The binder covers a face of the circadian clock protein KaiB, from Acuticoccus, made of an exposed strand edge, a partly hydrophobic loop and the flanking helices. It is a 79-residue minibinder that pairs one strand with that edge and lays two helices over the neighbouring surface.

Target sequence: MIFRLSLYISGESARSYAAIRHIQAIARSHLTDRHELEFIDVLKDPERAERAKIMATPTLVREFPGPRKKIMGEFGDHNAVIQALEIEIYN

Starting binder: SLVVIEEGELVTLEDLLAARRLFLGEVRDALAEARQGLDPGEARELLKRLKATTRTFKFAQIYFPESEEERRRRGGRRR

Modelled complex:
């Protein structure tokens, strides 16, 4: 099963890079070879963020599997993110 | 901590407050950067980031749950 993930960030800030690092690490450790990860910078593409109903950055969106989930916060607690993504359920 | 919103769920007051905390955190971080001194290019980039953050938070402010009366009046719309 391929997880499709979109990470919405705001510019090339320390907060954006931290979010990227954490999500990439989680994908590497728990979704090896079964994920697609896209980064969307709301500064560069604000209309896409509006269509996705992003309320804050960083926000991680699980596009697939459904139903679609938006996960807001800081992603340093990897276990919390793994549980929110429900990775074990779709293993 | 994390706030999770699933497709089809109504945005709650708690979700909006979580978005507000992230917005205020981004403002706080921007102020800390400014206190360190910024050249004109850095200042422009900071302002672009704050504008994008503000636009995102304003969008959250207009998203409200459907009223209970609307649901009842429409024969319990399935949402």
């Amino acid at each position: 099963m391929i997880f499709r993930l979109s990470l919405y960030i705001s510019g090339e800030s320390a907060r954006s890079y931290a979010a990227i690092r954490h999500i990439q690490a989680i994908a590497r450790s728990h979704l090896t070879d079964r994920h697609e990860l896209e980064f969307i910078d709301v500064l560069k593409d604000p209309e896409r963020a509006e269509r996705a109903k992003i309320m804050a950055t960083p926000t991680l969106v699980r596009e697939f599997p459904g139903p679609r989930k938006k996960i807001m916060g800081e992603f340093g607690d990897h276990n919390a993110v793994i549980q929110a993504l429900e990775i074990e359920i779709y293993n | 901590s994390l706030v999770v919103i699933e497709e089809g769920e109504l945005v709650t007051l708690e979700d909006l407050l979580a978005a507000r905390r992230l917005f205020l955190g981004e403002v706080r971080d921007a102020l800390a950067e400014a206190r360190q001194g910024l050249d004109p290019g850095e200042a422009r980039e900071l302002l672009k980031r704050l504008k994008a953050t503000t636009r995102t938070f304003k969008f959250a402010q207009i998203y409200f749950p459907e009223s209970e009366e609307e649901r009842r009046r429409r024969g319990g719309r399935r949402r």

Every structure and every effect on binding here comes from computation, not experiment. Each mutant is built on, and compared with, the best design so far, which I call the template.

## Mutant 1: R49L

Introduced into the starting binder, R49L is a predicted setback for binding. The arginine, on the binder's second helix, lies against target S10 and S13. With leucine the complex cannot be placed reliably, so the cause remains open.

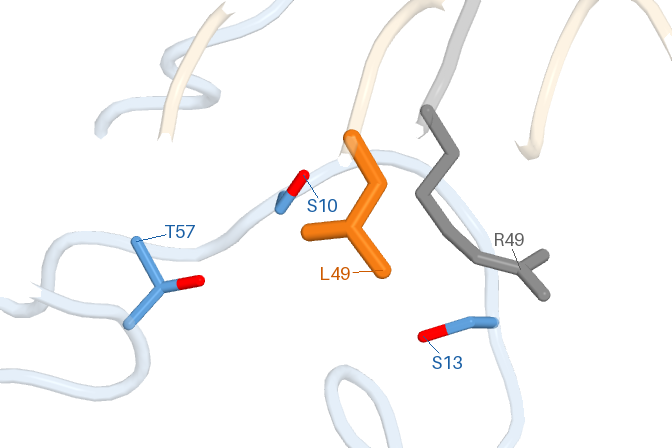
R49L overlaid on the earlier pose near target S10, S13 and T57, with the old side chain gray, the new one orange and target residues blue. Here and below, any dashes link polar atoms that lie close in one sampled model; the discussion ignores those that don't recur across predictions.

## Mutant 2: V11P

V11P is expected to leave the binder holding KaiB more tightly. Valine in this loop only grazes target M55, whereas proline packs against it, although binder E6 loses target P67. The ring may both stiffen the loop and bury more of the methionine. This mutant becomes the template.

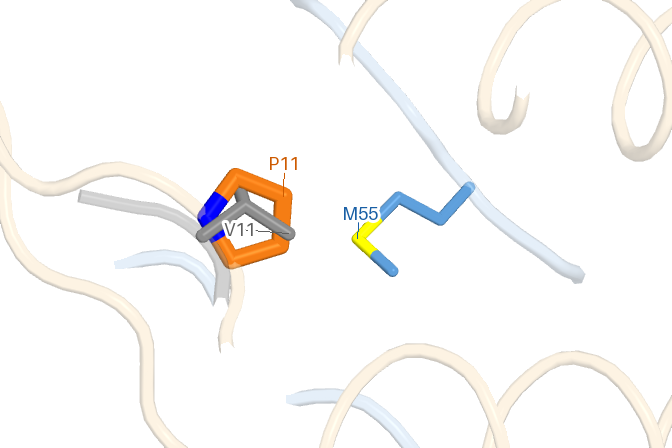
V11P beside target M55.

## Mutant 3: L22A

The L22A mutant is modelled as a far worse binder than the template. From the first helix, leucine reaches target A56, M72 and G73, bridging loop and strand. Alanine yields no dependable pose, probably because a methyl group cannot fill that space.

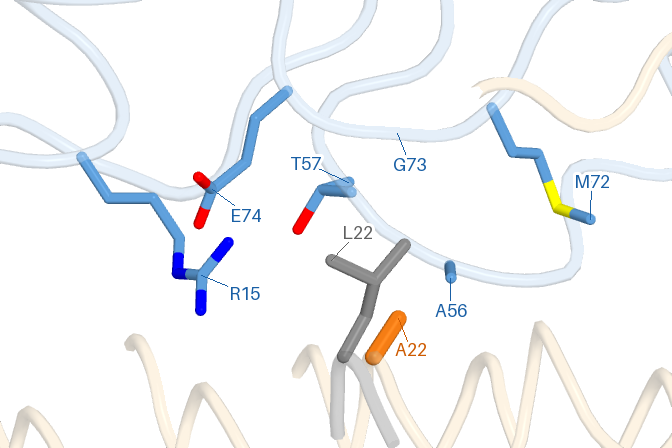
L22A with target A56, M72, G73 and their neighbours.

## Mutant 4: L2E, V4A, R55Q

Together, L2E, V4A and R55Q sharply decrease predicted affinity. Glutamate hydrogen-bonds to the backbone of target F75, but gives up leucine's contacts with target G73 and A80 and brings a negative charge near target D77. Binder residue 4 shifts from target I71 to K69, and glutamine loses the salt bridge to target E50. Any of these could contribute.

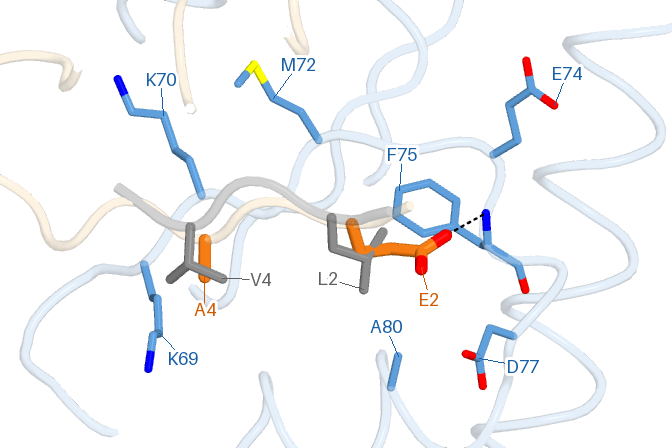
L2E and V4A near target K69, F75, D77 and A80.

## Mutant 5: L2W, A19W, T56F

Introduced together, L2W, A19W and T56F are a large computed setback. In the template, L2 sits among target I71, F75 and V81, A19 meets target M55 and M72, and T56 rests on target residues 54 to 56. The mutant has no trustworthy pose. Crowding by the aromatic rings is plausible, but I cannot single one out.

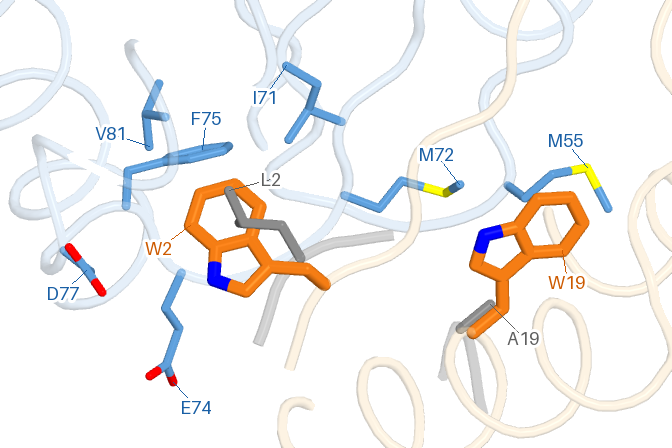
L2W and A19W near target M55, I71, M72, F75 and V81.

## Mutant 6: T56I

T56I is predicted to leave binding about as tight. Isoleucine keeps target I54 and M55 and trades target A56 for V42, while binder T53 loses a hydrogen bond to target S10. The gains and losses may cancel, and the template keeps threonine.

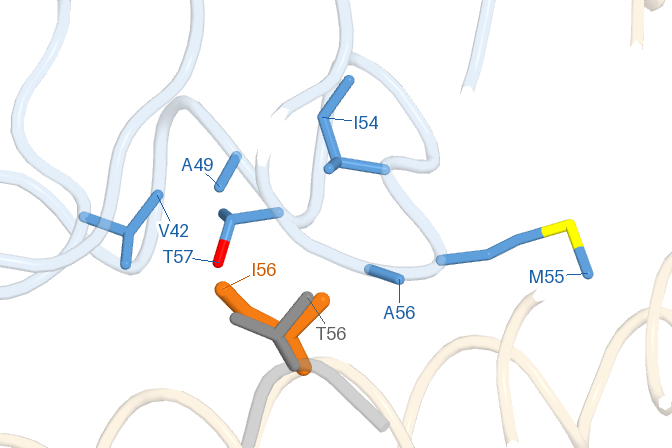
T56I among target V42, I54, M55 and A56.

## Mutant 7: E68Q

The E68Q mutant is computed to bind about as well as the template. Neither side chain, far along the second helix, makes a lasting contact with KaiB, so removing this charge probably matters little.

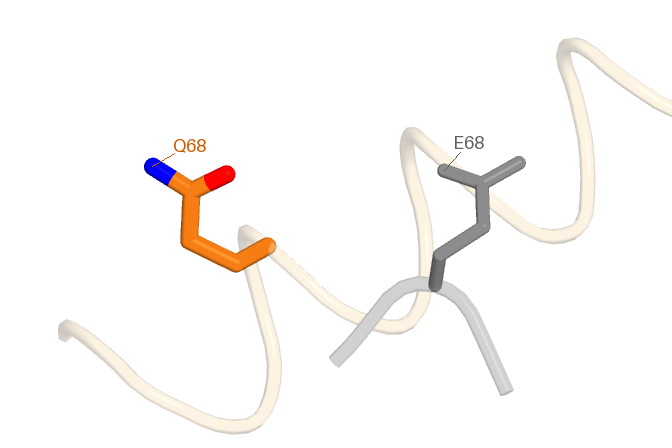
E68Q, with the old binder overlaid on the new pose and no target residue close enough to draw.

## Mutant 8: F59L

F59L hardly alters predicted affinity. Leucine lies against target E50 just as phenylalanine does, although binder A19 loses target M72. An aromatic ring seems unnecessary for this contact, but with no gain the template stands.

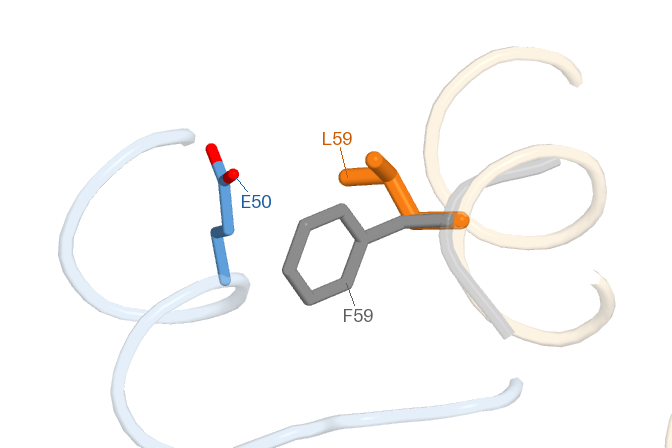
F59L beside target E50.

## Mutant 9: L13R, D15A, L31R

Introduced into the first helix, L13R, D15A and L31R are a predicted improvement. Binder positions 13 and 31 do not engage KaiB steadily, and residue 15 only brushes target M55 and M72 before and after, so the contacts do not explain the gain. Replacing outlying leucines or removing an acid near the methionines might help. All three are carried forward.

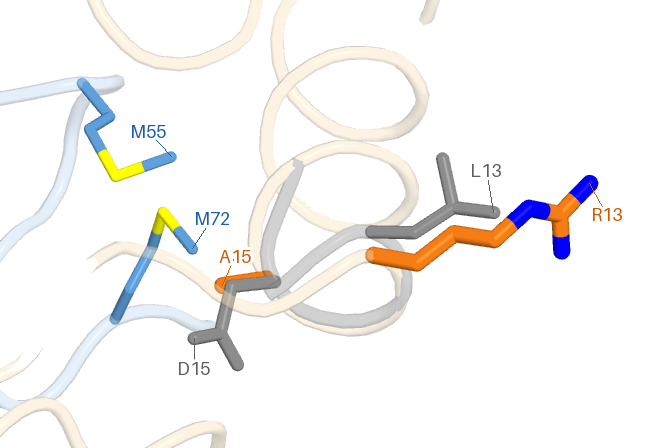
D15A and L13R, with target M55 and M72.

## Mutant 10: I5S, E6Q, F57I

I5S, E6Q and F57I are expected to leave binding much weaker. Serine keeps the backbone hydrogen bond to target K70 but loses the packing, glutamine stays on target K69, and binder residue 57 loses a glancing contact with target M55. The binder's helices also shed packing on target R15 and S13, and binder R49 replaces K48 against target L43. This suggests a wider shift, attributable to no single mutation.

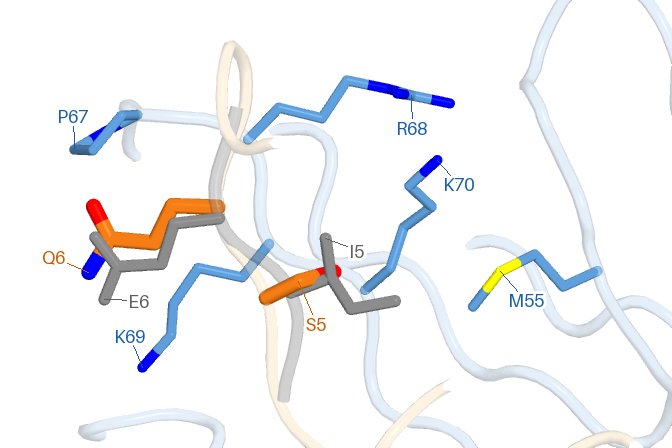
I5S and E6Q near target M55 and P67 through K70.

## Mutant 11: A18R

The A18R mutant is modelled as a worse binder than the template. Arginine packs against target M72, which alanine scarcely reaches, but binder L22 loses that same methionine. A long, charged side chain may be displacing a better hydrophobic partner.

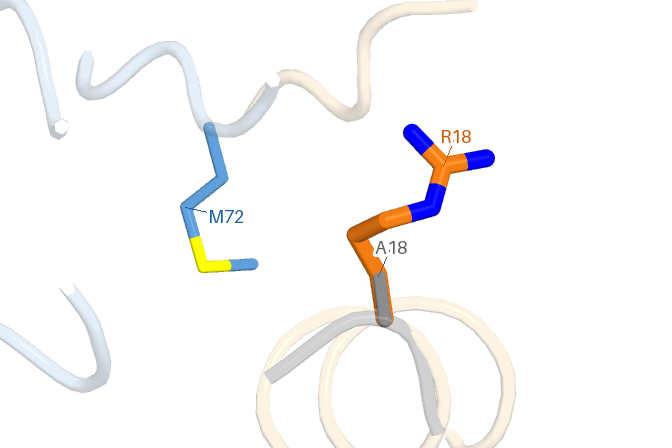
A18R beside target M72.

## Mutant 12: I5V, K48R, T56I

Combined, I5V, K48R and T56I do not appreciably alter computed affinity. Valine preserves the contacts with target K70, arginine stays on target L43, and isoleucine exchanges target A56 for V42 and A49. Binder V4 and F64 also gain packing, perhaps offset by binder L22 losing target M72. None is kept.

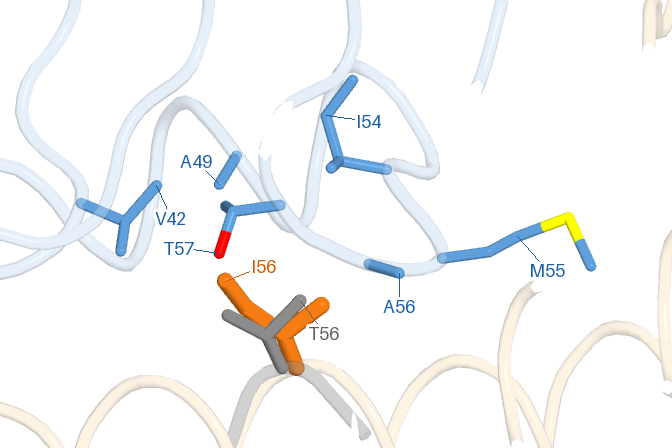
T56I among target V42, A49, I54, M55 and A56.

## Mutant 13: P65R

Introduced into the second helix, P65R is a large predicted improvement. Neither residue has a steady contact with KaiB, so the effect looks indirect. Binder A15 and Y63 now pack against target M55, and binder F59 takes over target I54 from binder T56. Proline lacks the amide hydrogen a regular helix needs, so replacing it may let this helix seat better. This becomes the template.

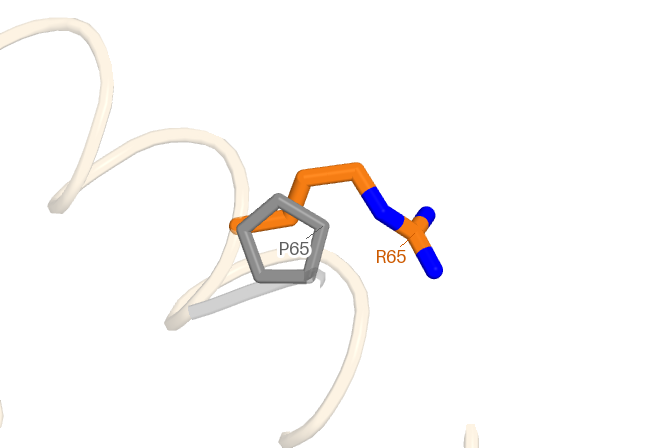
P65R, with no target residue close enough to draw.

## Mutant 14: L2F

L2F is expected to leave binding about as tight. The ring occupies the same hydrophobic patch, reaching target A84 and losing G73. Binder S1 gains a backbone hydrogen bond to target E74, while packing along the strand is both gained and lost. The patch seems to tolerate a ring without rewarding it, and leucine stays.

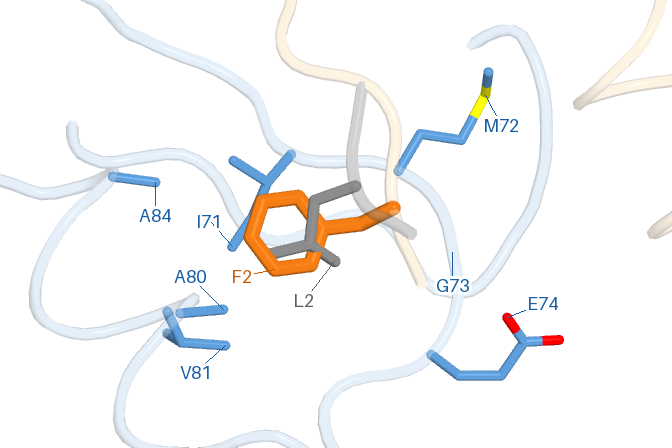
L2F among target I71, G73, A80, V81 and A84.

## Mutant 15: A18F

The A18F mutant is predicted to bind about as well as the template. Phenylalanine reaches target M72 and G73 and, unlike arginine, leaves the packing of binder L22 intact; that leucine also gains a backbone hydrogen bond to target R15. Bulk alone appears acceptable here, but the mutation is not kept.

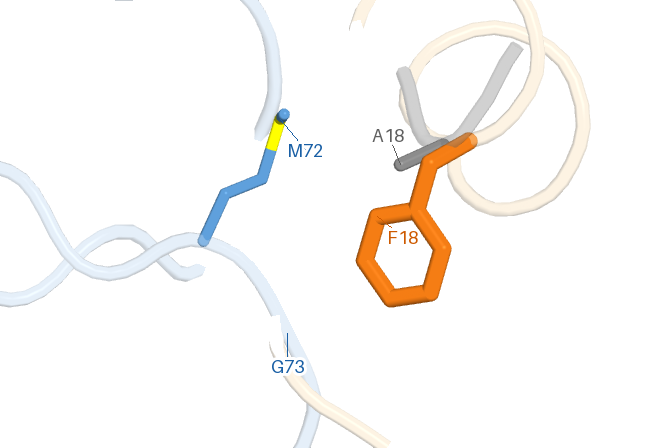
A18F beside target M72 and G73.

## Mutant 16: R55L, T56A, A60Q

Within the second helix, R55L, T56A and A60Q greatly decrease modelled affinity. Leucine loses target P46 and the salt bridge to target E50, alanine retains only a faint touch of target M55, and glutamine stays on that methionine. Binder F59 also lets go of target E50 and I54. The helix appears to loosen, though the individual effects cannot be separated.

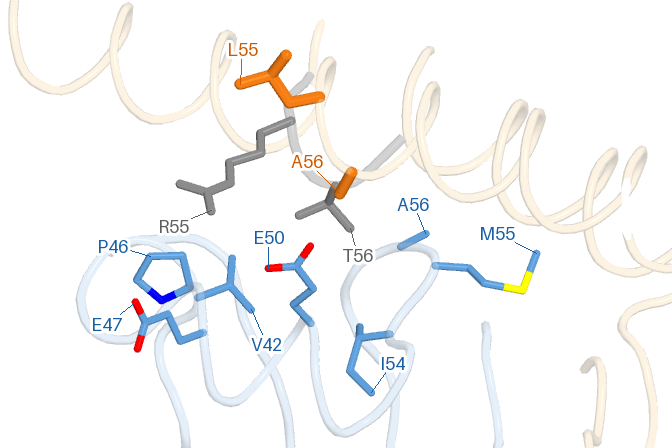
T56A and R55L near target P46, E50, I54, M55 and A56.

## Mutant 17: R49L

Introduced into the current template, R49L is neutral for predicted binding. Leucine now lies against target S10 and S13 just as arginine does. The earlier setback therefore seems to depend on the surrounding design rather than on a strict need for arginine. The template is unchanged.

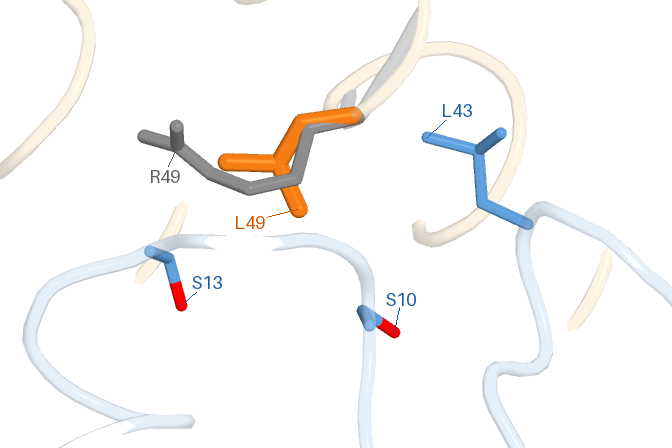
R49L near target S10, S13 and L43.

## Mutant 18: I5A

I5A is computed to leave binding about as tight. Alanine loses the packing on target K70 but keeps the backbone hydrogen bond, and binder A19 picks up target M72. The main chain probably does most of the work at this position, and the template stands.

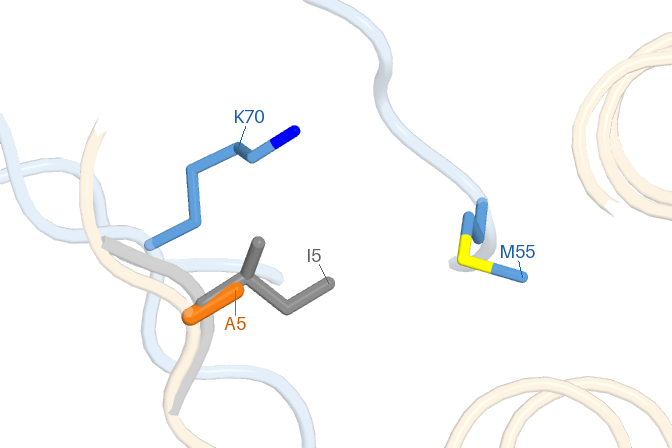
I5A near target M55 and K70.

## The resulting design

The best design is mutant 13, which carries V11P, L13R, D15A, L31R and P65R. It is predicted to bind far better than the start, with a confidently modelled interface.

Final binder: SLVVIEEGELPTREALLAARRLFLGEVRDARAEARQGLDPGEARELLKRLKATTRTFKFAQIYFRESEEERRRRGGRRR

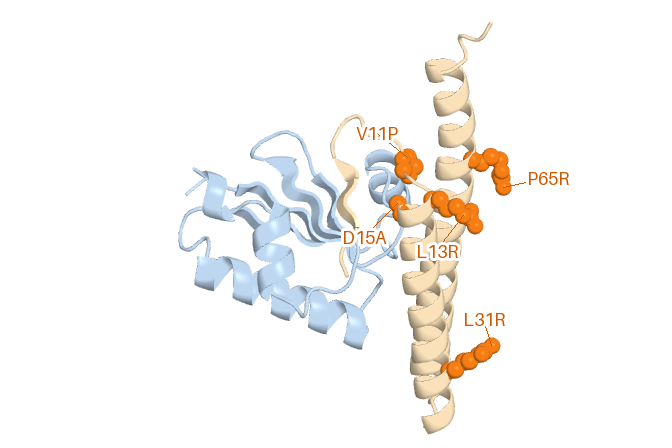
The final complex, with the target pale blue, the binder pale orange and side chains that differ from the start as orange spheres.

## What KaiB wants from a binder

The predictions favor a strand whose backbone pairs with target M72, K70 and R68 through binder residues 3, 5 and 7, with leucine or phenylalanine at binder position 2 in the patch around target I71, F75 and V81. They also favor surrounding target M55 with largely nonpolar groups, here binder P11, A15, L16, A19, A60 and Y63, and keeping a leucine-sized side chain at binder position 22 against target A56 and M72.

Around this core, the favored design pairs binder E26 and D29 with target R15, and binder R55 with target E50, although no single mutation tests these salt bridges. Binder position 56 accepts threonine or isoleucine, position 59 accepts phenylalanine or leucine, and the second helix fares much better with arginine than proline at 65.

On the binder, the predictions argue against truncating L22 or placing arginine at 18. Less certainly, since these come only in combinations, they disfavor an acid at position 2, losing R55, and adding several large aromatics at already packed sites.